# Side-chain swaps in a minibinder against a bacterial FAS1 domain-containing protein

Target, a bacterial FAS1 domain-containing protein: MKNLILTSALLLSGSAFAGGGSMVPSGNTIASIVANDPNFSTLLAAVQAAGLVDTLNSAGPFTVFAPTNAAFAKIPEADLNALLNDPAQLKALLLYHVVPGRVTAAQVTKLTSAKTVNGANINVSTSGGMVMINDATVTKADVRASNGVIHVIDTVLMP

Starting binder, 65 residues: ESEFEKLMRRMLSLMPDREARIFYRLFKLMRKNAKKNGMSEKEFEEEMMGMMRNFIEHKLKEEQQ

The binder's second helix lay across a largely nonpolar target surface formed by A45, A46, A49, F72, A73, L80 and L84, with polar E77 and N81 at one edge. Its third helix reached target P38 and S41.

All structures and binding outcomes here were computed, and none was measured. Each round's swaps were made in the best binder so far, called the parent sequence.

## Round 1: N33R, M39Q, E47Q

The predicted affinity conferred by N33R, M39Q and E47Q exceeded that of the starting binder. In helix 2, N33 had hydrogen-bonded to the backbone of target A49, whereas the longer R33 lay against target A49, A50 and G51. Loop residue 39 lost a faint touch on target K2, and position 47 in helix 3 moved from target L6 to M23. The pose also shifted, and no single swap could be credited. All three entered the parent sequence.

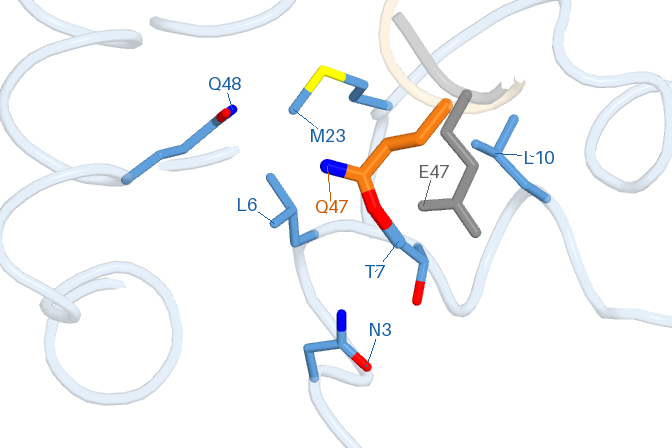
Binder swap E47Q near target L6, L10 and M23, with the old side chain gray, the new one orange and target residues blue. Throughout, dashed lines are the polar contacts of just the one model drawn; the text goes by what most predictions agree on, which may be fewer bonds.

## Round 2: M30V

M30V was expected to strengthen the complex with the target. Both side chains rested on target A45, Q48 and A49, so the contacts did not explain the gain. Possibly the compact valine covered this alanine-rich patch with less flexibility to lose. V30 was carried forward, although binder R25 had left target L80.

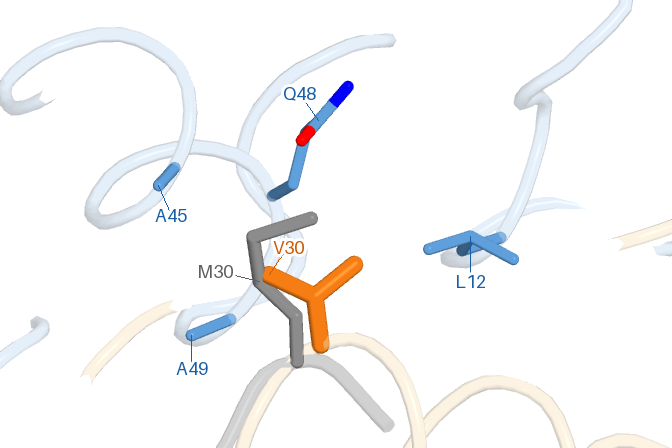
M30V beside target A45, Q48 and A49.

## Round 3: M11D, E19P, V30E

M11D, E19P and V30E versus the parent sequence in predicted binding: a large advantage to the parent. No reliable bound arrangement emerged. V30E put a charge where valine had met target A45 and A49, E19P risked distorting helix 2, and M11D charged a helix 1 position that had only grazed target S41. Any could have contributed.

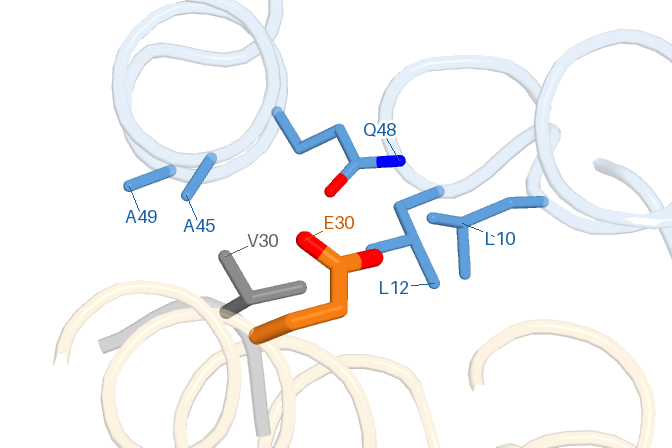
V30E near target A45, Q48 and A49, with the variant laid onto the earlier design's pose.

## Round 4: I22T, F23Y, F44K

The modelled affinity with I22T, F23Y and F44K trailed far behind that of the parent sequence. Binder I22 had spanned target F72, A73 and L80, but the smaller, more polar threonine kept only F72. Y23 traded target A45 for T42, while position 44 stayed off the interface. The pose moved and binder R18 lost its salt bridge to target E77. Thinner nonpolar coverage was a plausible cause.

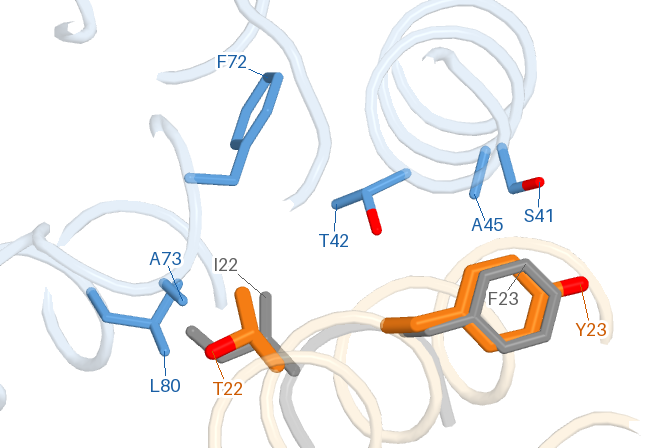
I22T and F23Y among target S41, T42, A45, F72, A73 and L80.

## Round 5: E19A, G50P, F55H

E19A, G50P and F55H were expected to weaken the complex. A19 only brushed target N69, on which the glutamate had rested, and H55 kept target P38 but lost S41. Position 50 had no lasting contact either way, though proline may have disturbed helix 3.

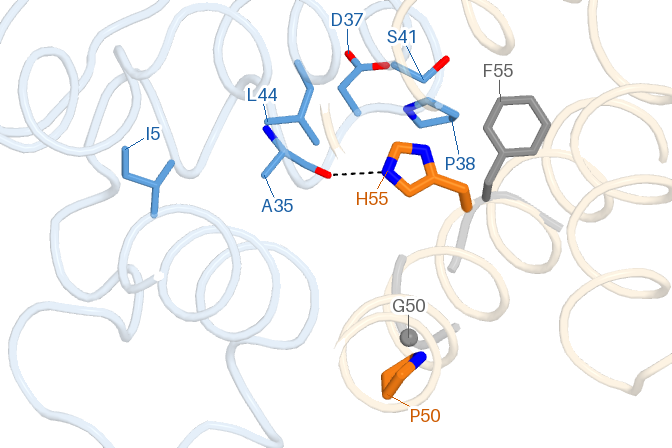
F55H and G50P, shown with target P38, S41 and L44.

## Round 6: L26Y, A34M, G50A

Set against the parent sequence, L26Y, A34M and G50A left a large predicted advantage with the parent. Binder L26 had sat on target A45, A46 and L84. Tyrosine lost A45 and reached T42, L80 and L90 as the pose shifted, suggesting that its ring was too large for this central spot. Positions 34 and 50 made no stable target contact.

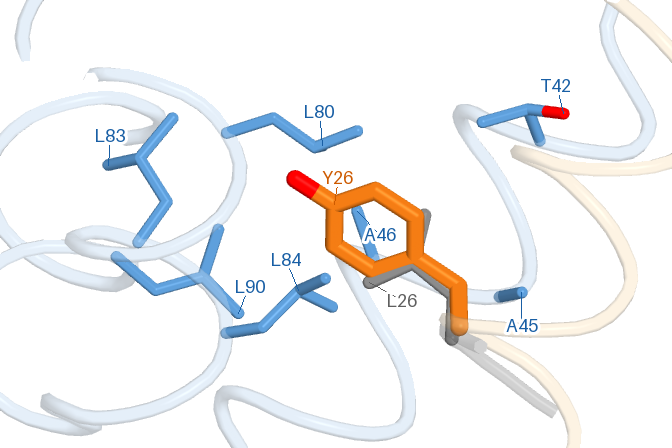
L26Y among target T42, A45, A46, L80, L84 and L90.

## Round 7: F44V, M51I, H58I

The computed affinity with F44V, M51I and H58I roughly equalled that of the parent sequence, which was kept. I51 gained a nonpolar contact with target L44, I58 met target P38 as histidine had, and V44 remained clear of the target. Together, these helix 3 changes appeared tolerable.

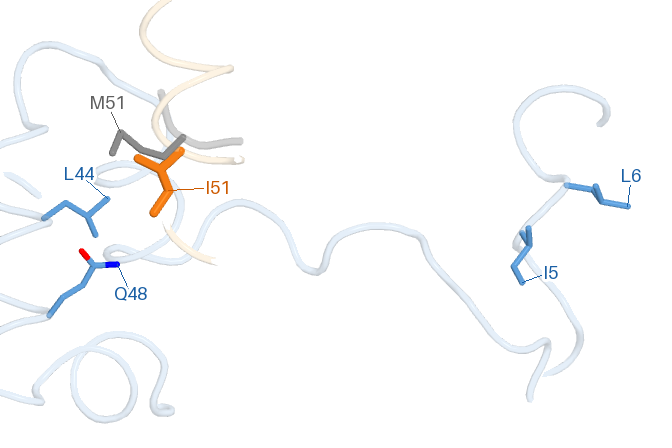
M51I near target L44 and Q48.

## Round 8: E19P, F44K, F55I

E19P, F44K and F55I were predicted to weaken the complex greatly. In a shifted pose, position 19 moved from target N69 to A73, binder I22 lost A73, and I55 held target S41 without P38. K44 made no steady contact. E19P and F44K had each appeared in an earlier poor variant, but never alone.

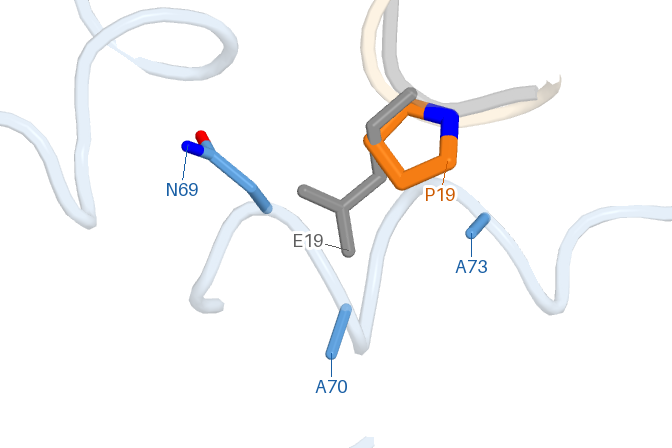
E19P beside target N69, A70 and A73.

## Round 9: E19T, E43N, F55L

E19T, E43N and F55L versus the parent sequence in predicted binding: about a tie, so the parent stayed. Although the pose moved, T19 preserved the contact with target N69, and L55 kept both target P38 and S41. Position 43 remained off the interface. An aromatic ring therefore seemed dispensable at position 55.

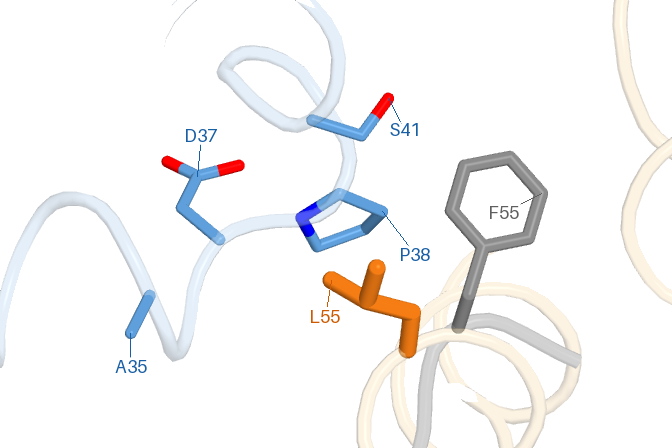
F55L beside target P38 and S41.

## Round 10: R33Y, N37W, Q47L

The predicted affinity with R33Y, N37W and Q47L fell far below that of the parent sequence. As the pose shifted, position 33 left target A49 and G51 for P87. W37 only skimmed target Q48 and G51, and L47 exchanged a faint touch on target L10 for one on Q48. The new hydrophobic groups apparently did not make up for what arginine had provided.

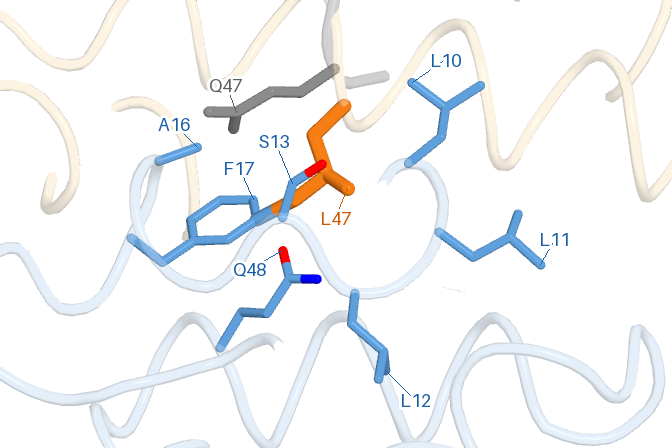
Q47L near target L10, L12 and Q48.

## Round 11: R18I, F23Q, R33H

R18I, F23Q and R33H were expected to leave the complex about as strong as before. I18 kept target A73 but gave up the salt bridge to E77 and the backbone hydrogen bonds to A73 and I75. Q23 hydrogen-bonded to target S41 and T42, while binder F27 took over target A45 in the shifted pose. H33 lost target G51 but held A49, bonding to its backbone. Gains may have offset losses, and the parent sequence was retained.

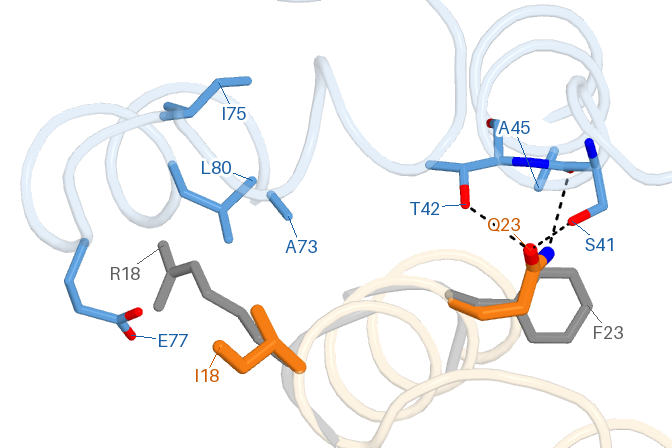
F23Q and R18I with target S41, T42, A45, A73, I75 and E77.

## Round 12: E19L, R25L, N54D

Comparing E19L, R25L and N54D with the parent sequence gave the parent a large advantage in modelled binding. L25 still met target L84 but could not reproduce arginine's salt bridge to E77 or hydrogen bond to N81. Binder R21 picked up both, yet contacts with target A49 and P38 were lost elsewhere, as was that of binder I22 with target A73. L19 added target T42, and D54 lost a light touch on target N36. The cause could not be isolated.

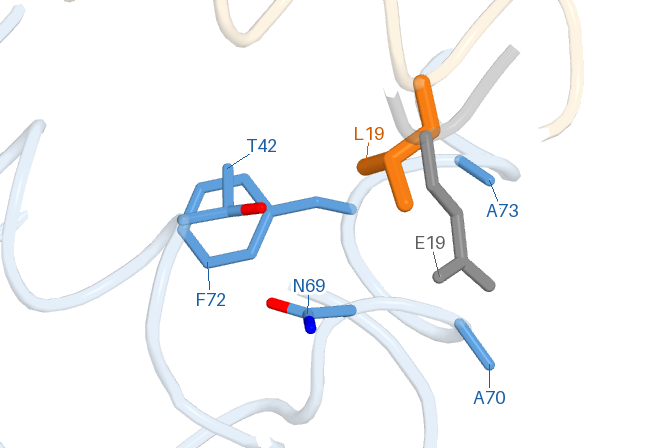
E19L near target T42, N69 and A73.

## Round 13: E62Q

The computed affinity conferred by E62Q was about equal to that of the parent sequence. Near the end of helix 3, glutamine brushed target D37, P38 and N39, where glutamate had made no lasting contact. Binder N54 and H58 also gained hydrogen bonds to target N36. These peripheral additions brought no clear benefit and were not carried forward.

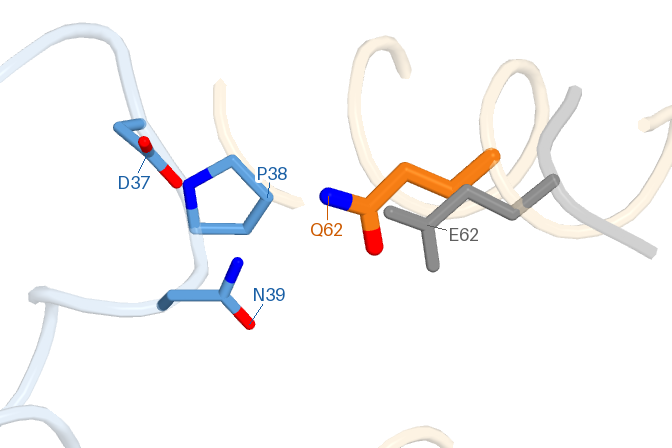
E62Q beside target D37, P38 and N39.

## Round 14: G50A

G50A was expected to leave the complex essentially unchanged, and the parent sequence stood. Alanine generally suits a helix better than glycine, but here it added only a glancing contact with target T7. This suggested that the loss in round 6 came from L26Y, A34M or both.

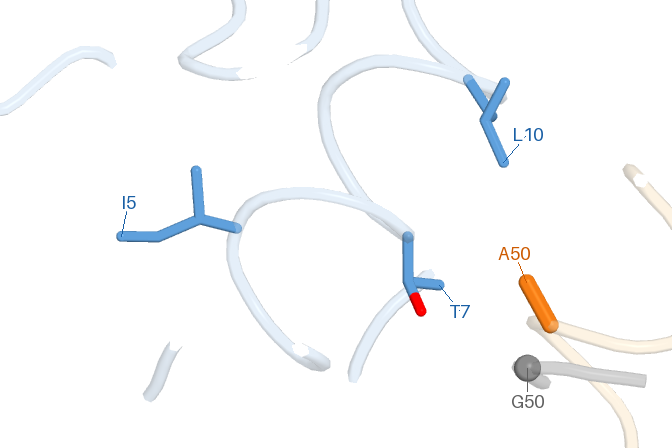
G50A near target I5, T7 and L10.

## Round 15: L29W

L29W versus the parent sequence in predicted binding: a large advantage to the parent. In helix 2, leucine had leaned on target L84. Tryptophan also reached target A49, N85, D86, P87 and L90, and hydrogen-bonded to the L84 backbone. The extra contacts did not explain the loss, though the bulky ring may have crowded the seam between the helices.

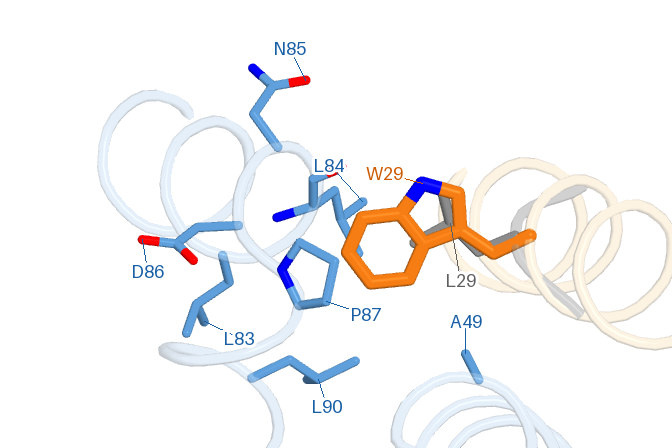
L29W against target A49, L84, N85, D86, P87 and L90.

## Round 16: I22V, F23E, E43K

The modelled affinity with I22V, F23E and E43K lagged far behind that of the parent sequence. V22 kept target L80 but lost F72 and A73, and binder R18 lost its salt bridge to target E77. E23 hydrogen-bonded to target S41 and T42, much as Q23 had, but brought a charge that may have been costly to bury. K43 made no steady contact. As in round 4, a smaller residue 22 accompanied a large loss, though position 23 changed both times.

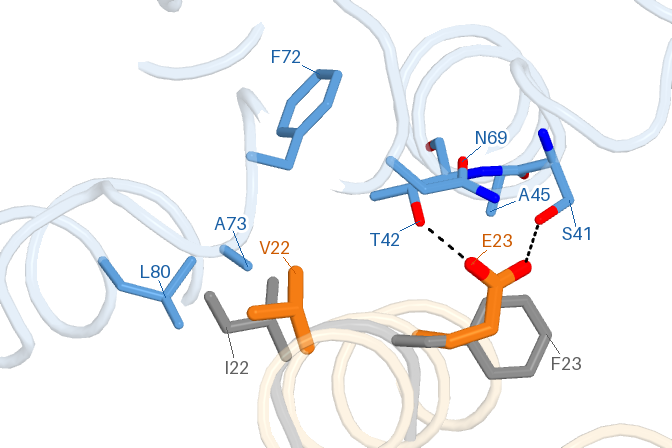
F23E and I22V with target S41, T42, F72, A73 and L80.

## Round 17: N54M

N54M was predicted to make little difference to the complex. Methionine settled against target N36, which asparagine had only grazed. As in round 13, closer contact at this edge gave no clear gain, and the parent sequence was kept.

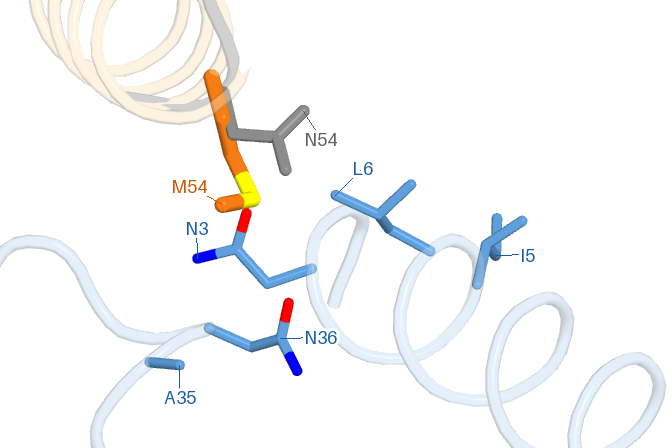
N54M near target A35 and N36.

## Round 18: R33W

Between R33W and the parent sequence, predicted binding strongly favored the parent. Tryptophan kept target G51 but lost A49. Asparagine, arginine and histidine at position 33 had all engaged A49, whereas tyrosine and tryptophan did not, suggesting that large rings fitted poorly at this end of the target helix.

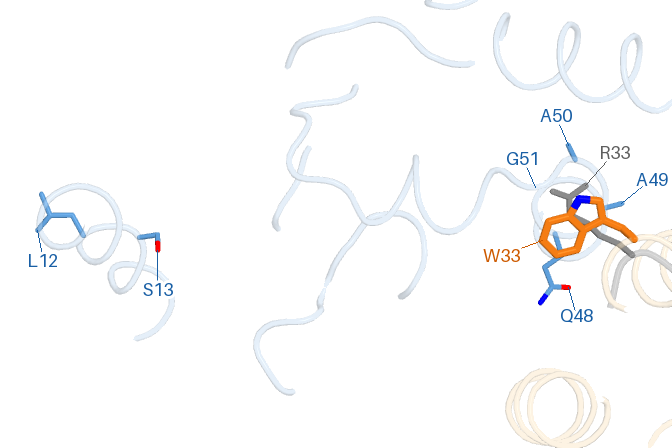
R33W beside target A49, A50 and G51.

## Round 19: M15Q, F55Y, H58V

The predicted affinity with M15Q, F55Y and H58V was far below that of the parent sequence. Loop residue 15 lost its faint touches on target S41 and N69, and the pose shifted. V58 still met target P38, but Y55 held only S41. Every position 55 variant that lost either P38 or S41 had fared worse, although each carried other swaps.

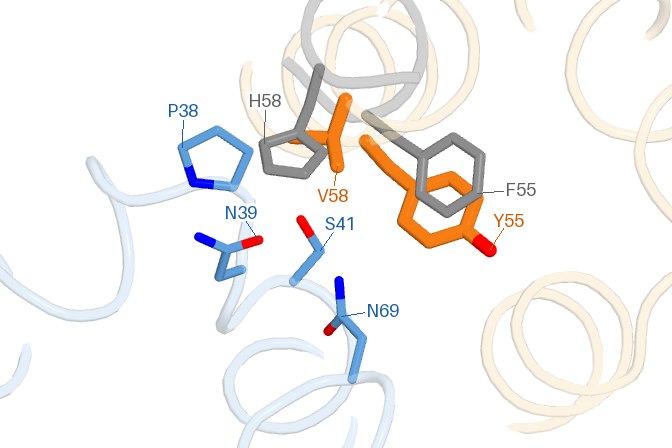
F55Y and H58V near target P38 and S41, with the old binder laid onto the new pose.

## The best design and what the target favored

The best design came from round 2 and carried M30V, N33R, M39Q and E47Q. It was predicted to bind better than the starting binder, with a confidently modelled interface.

Final binder: ESEFEKLMRRMLSLMPDREARIFYRLFKLVRKRAKKNGQSEKEFEEQMMGMMRNFIEHKLKEEQQ

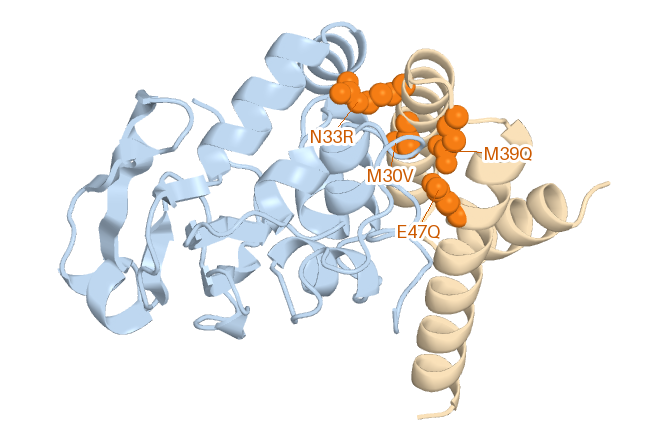
The whole final complex, with the target pale blue, the binder pale orange and side chains that differ from the start as orange spheres.

The predictions favored medium-sized nonpolar side chains along binder helix 2: I22 on target F72, A73 and L80; L26 on target A45, A46 and L84; L29 on target L84; and V30 on target A45, Q48 and A49. Binder F23 covered target S41 and A45, though neutral glutamine was tolerated in one combination.

At the borders, the models favored binder R33 against target A49 and G51, and R25 paired with target E77 and N81. Binder R18 also engaged E77 but seemed more replaceable, and glutamate or threonine served at position 19 against target N69. In helix 3, phenylalanine or leucine at position 55 spanned target P38 and S41, supported by binder H58 on P38.

The clearest predicted penalties came from tryptophan at binder position 29 or 33. Evidence from combined swaps also argued against large rings at 26, smaller residues at 22, negative charge at 23 or 30, and proline within the helices. Extra contacts near target N36 brought no clear predicted gain.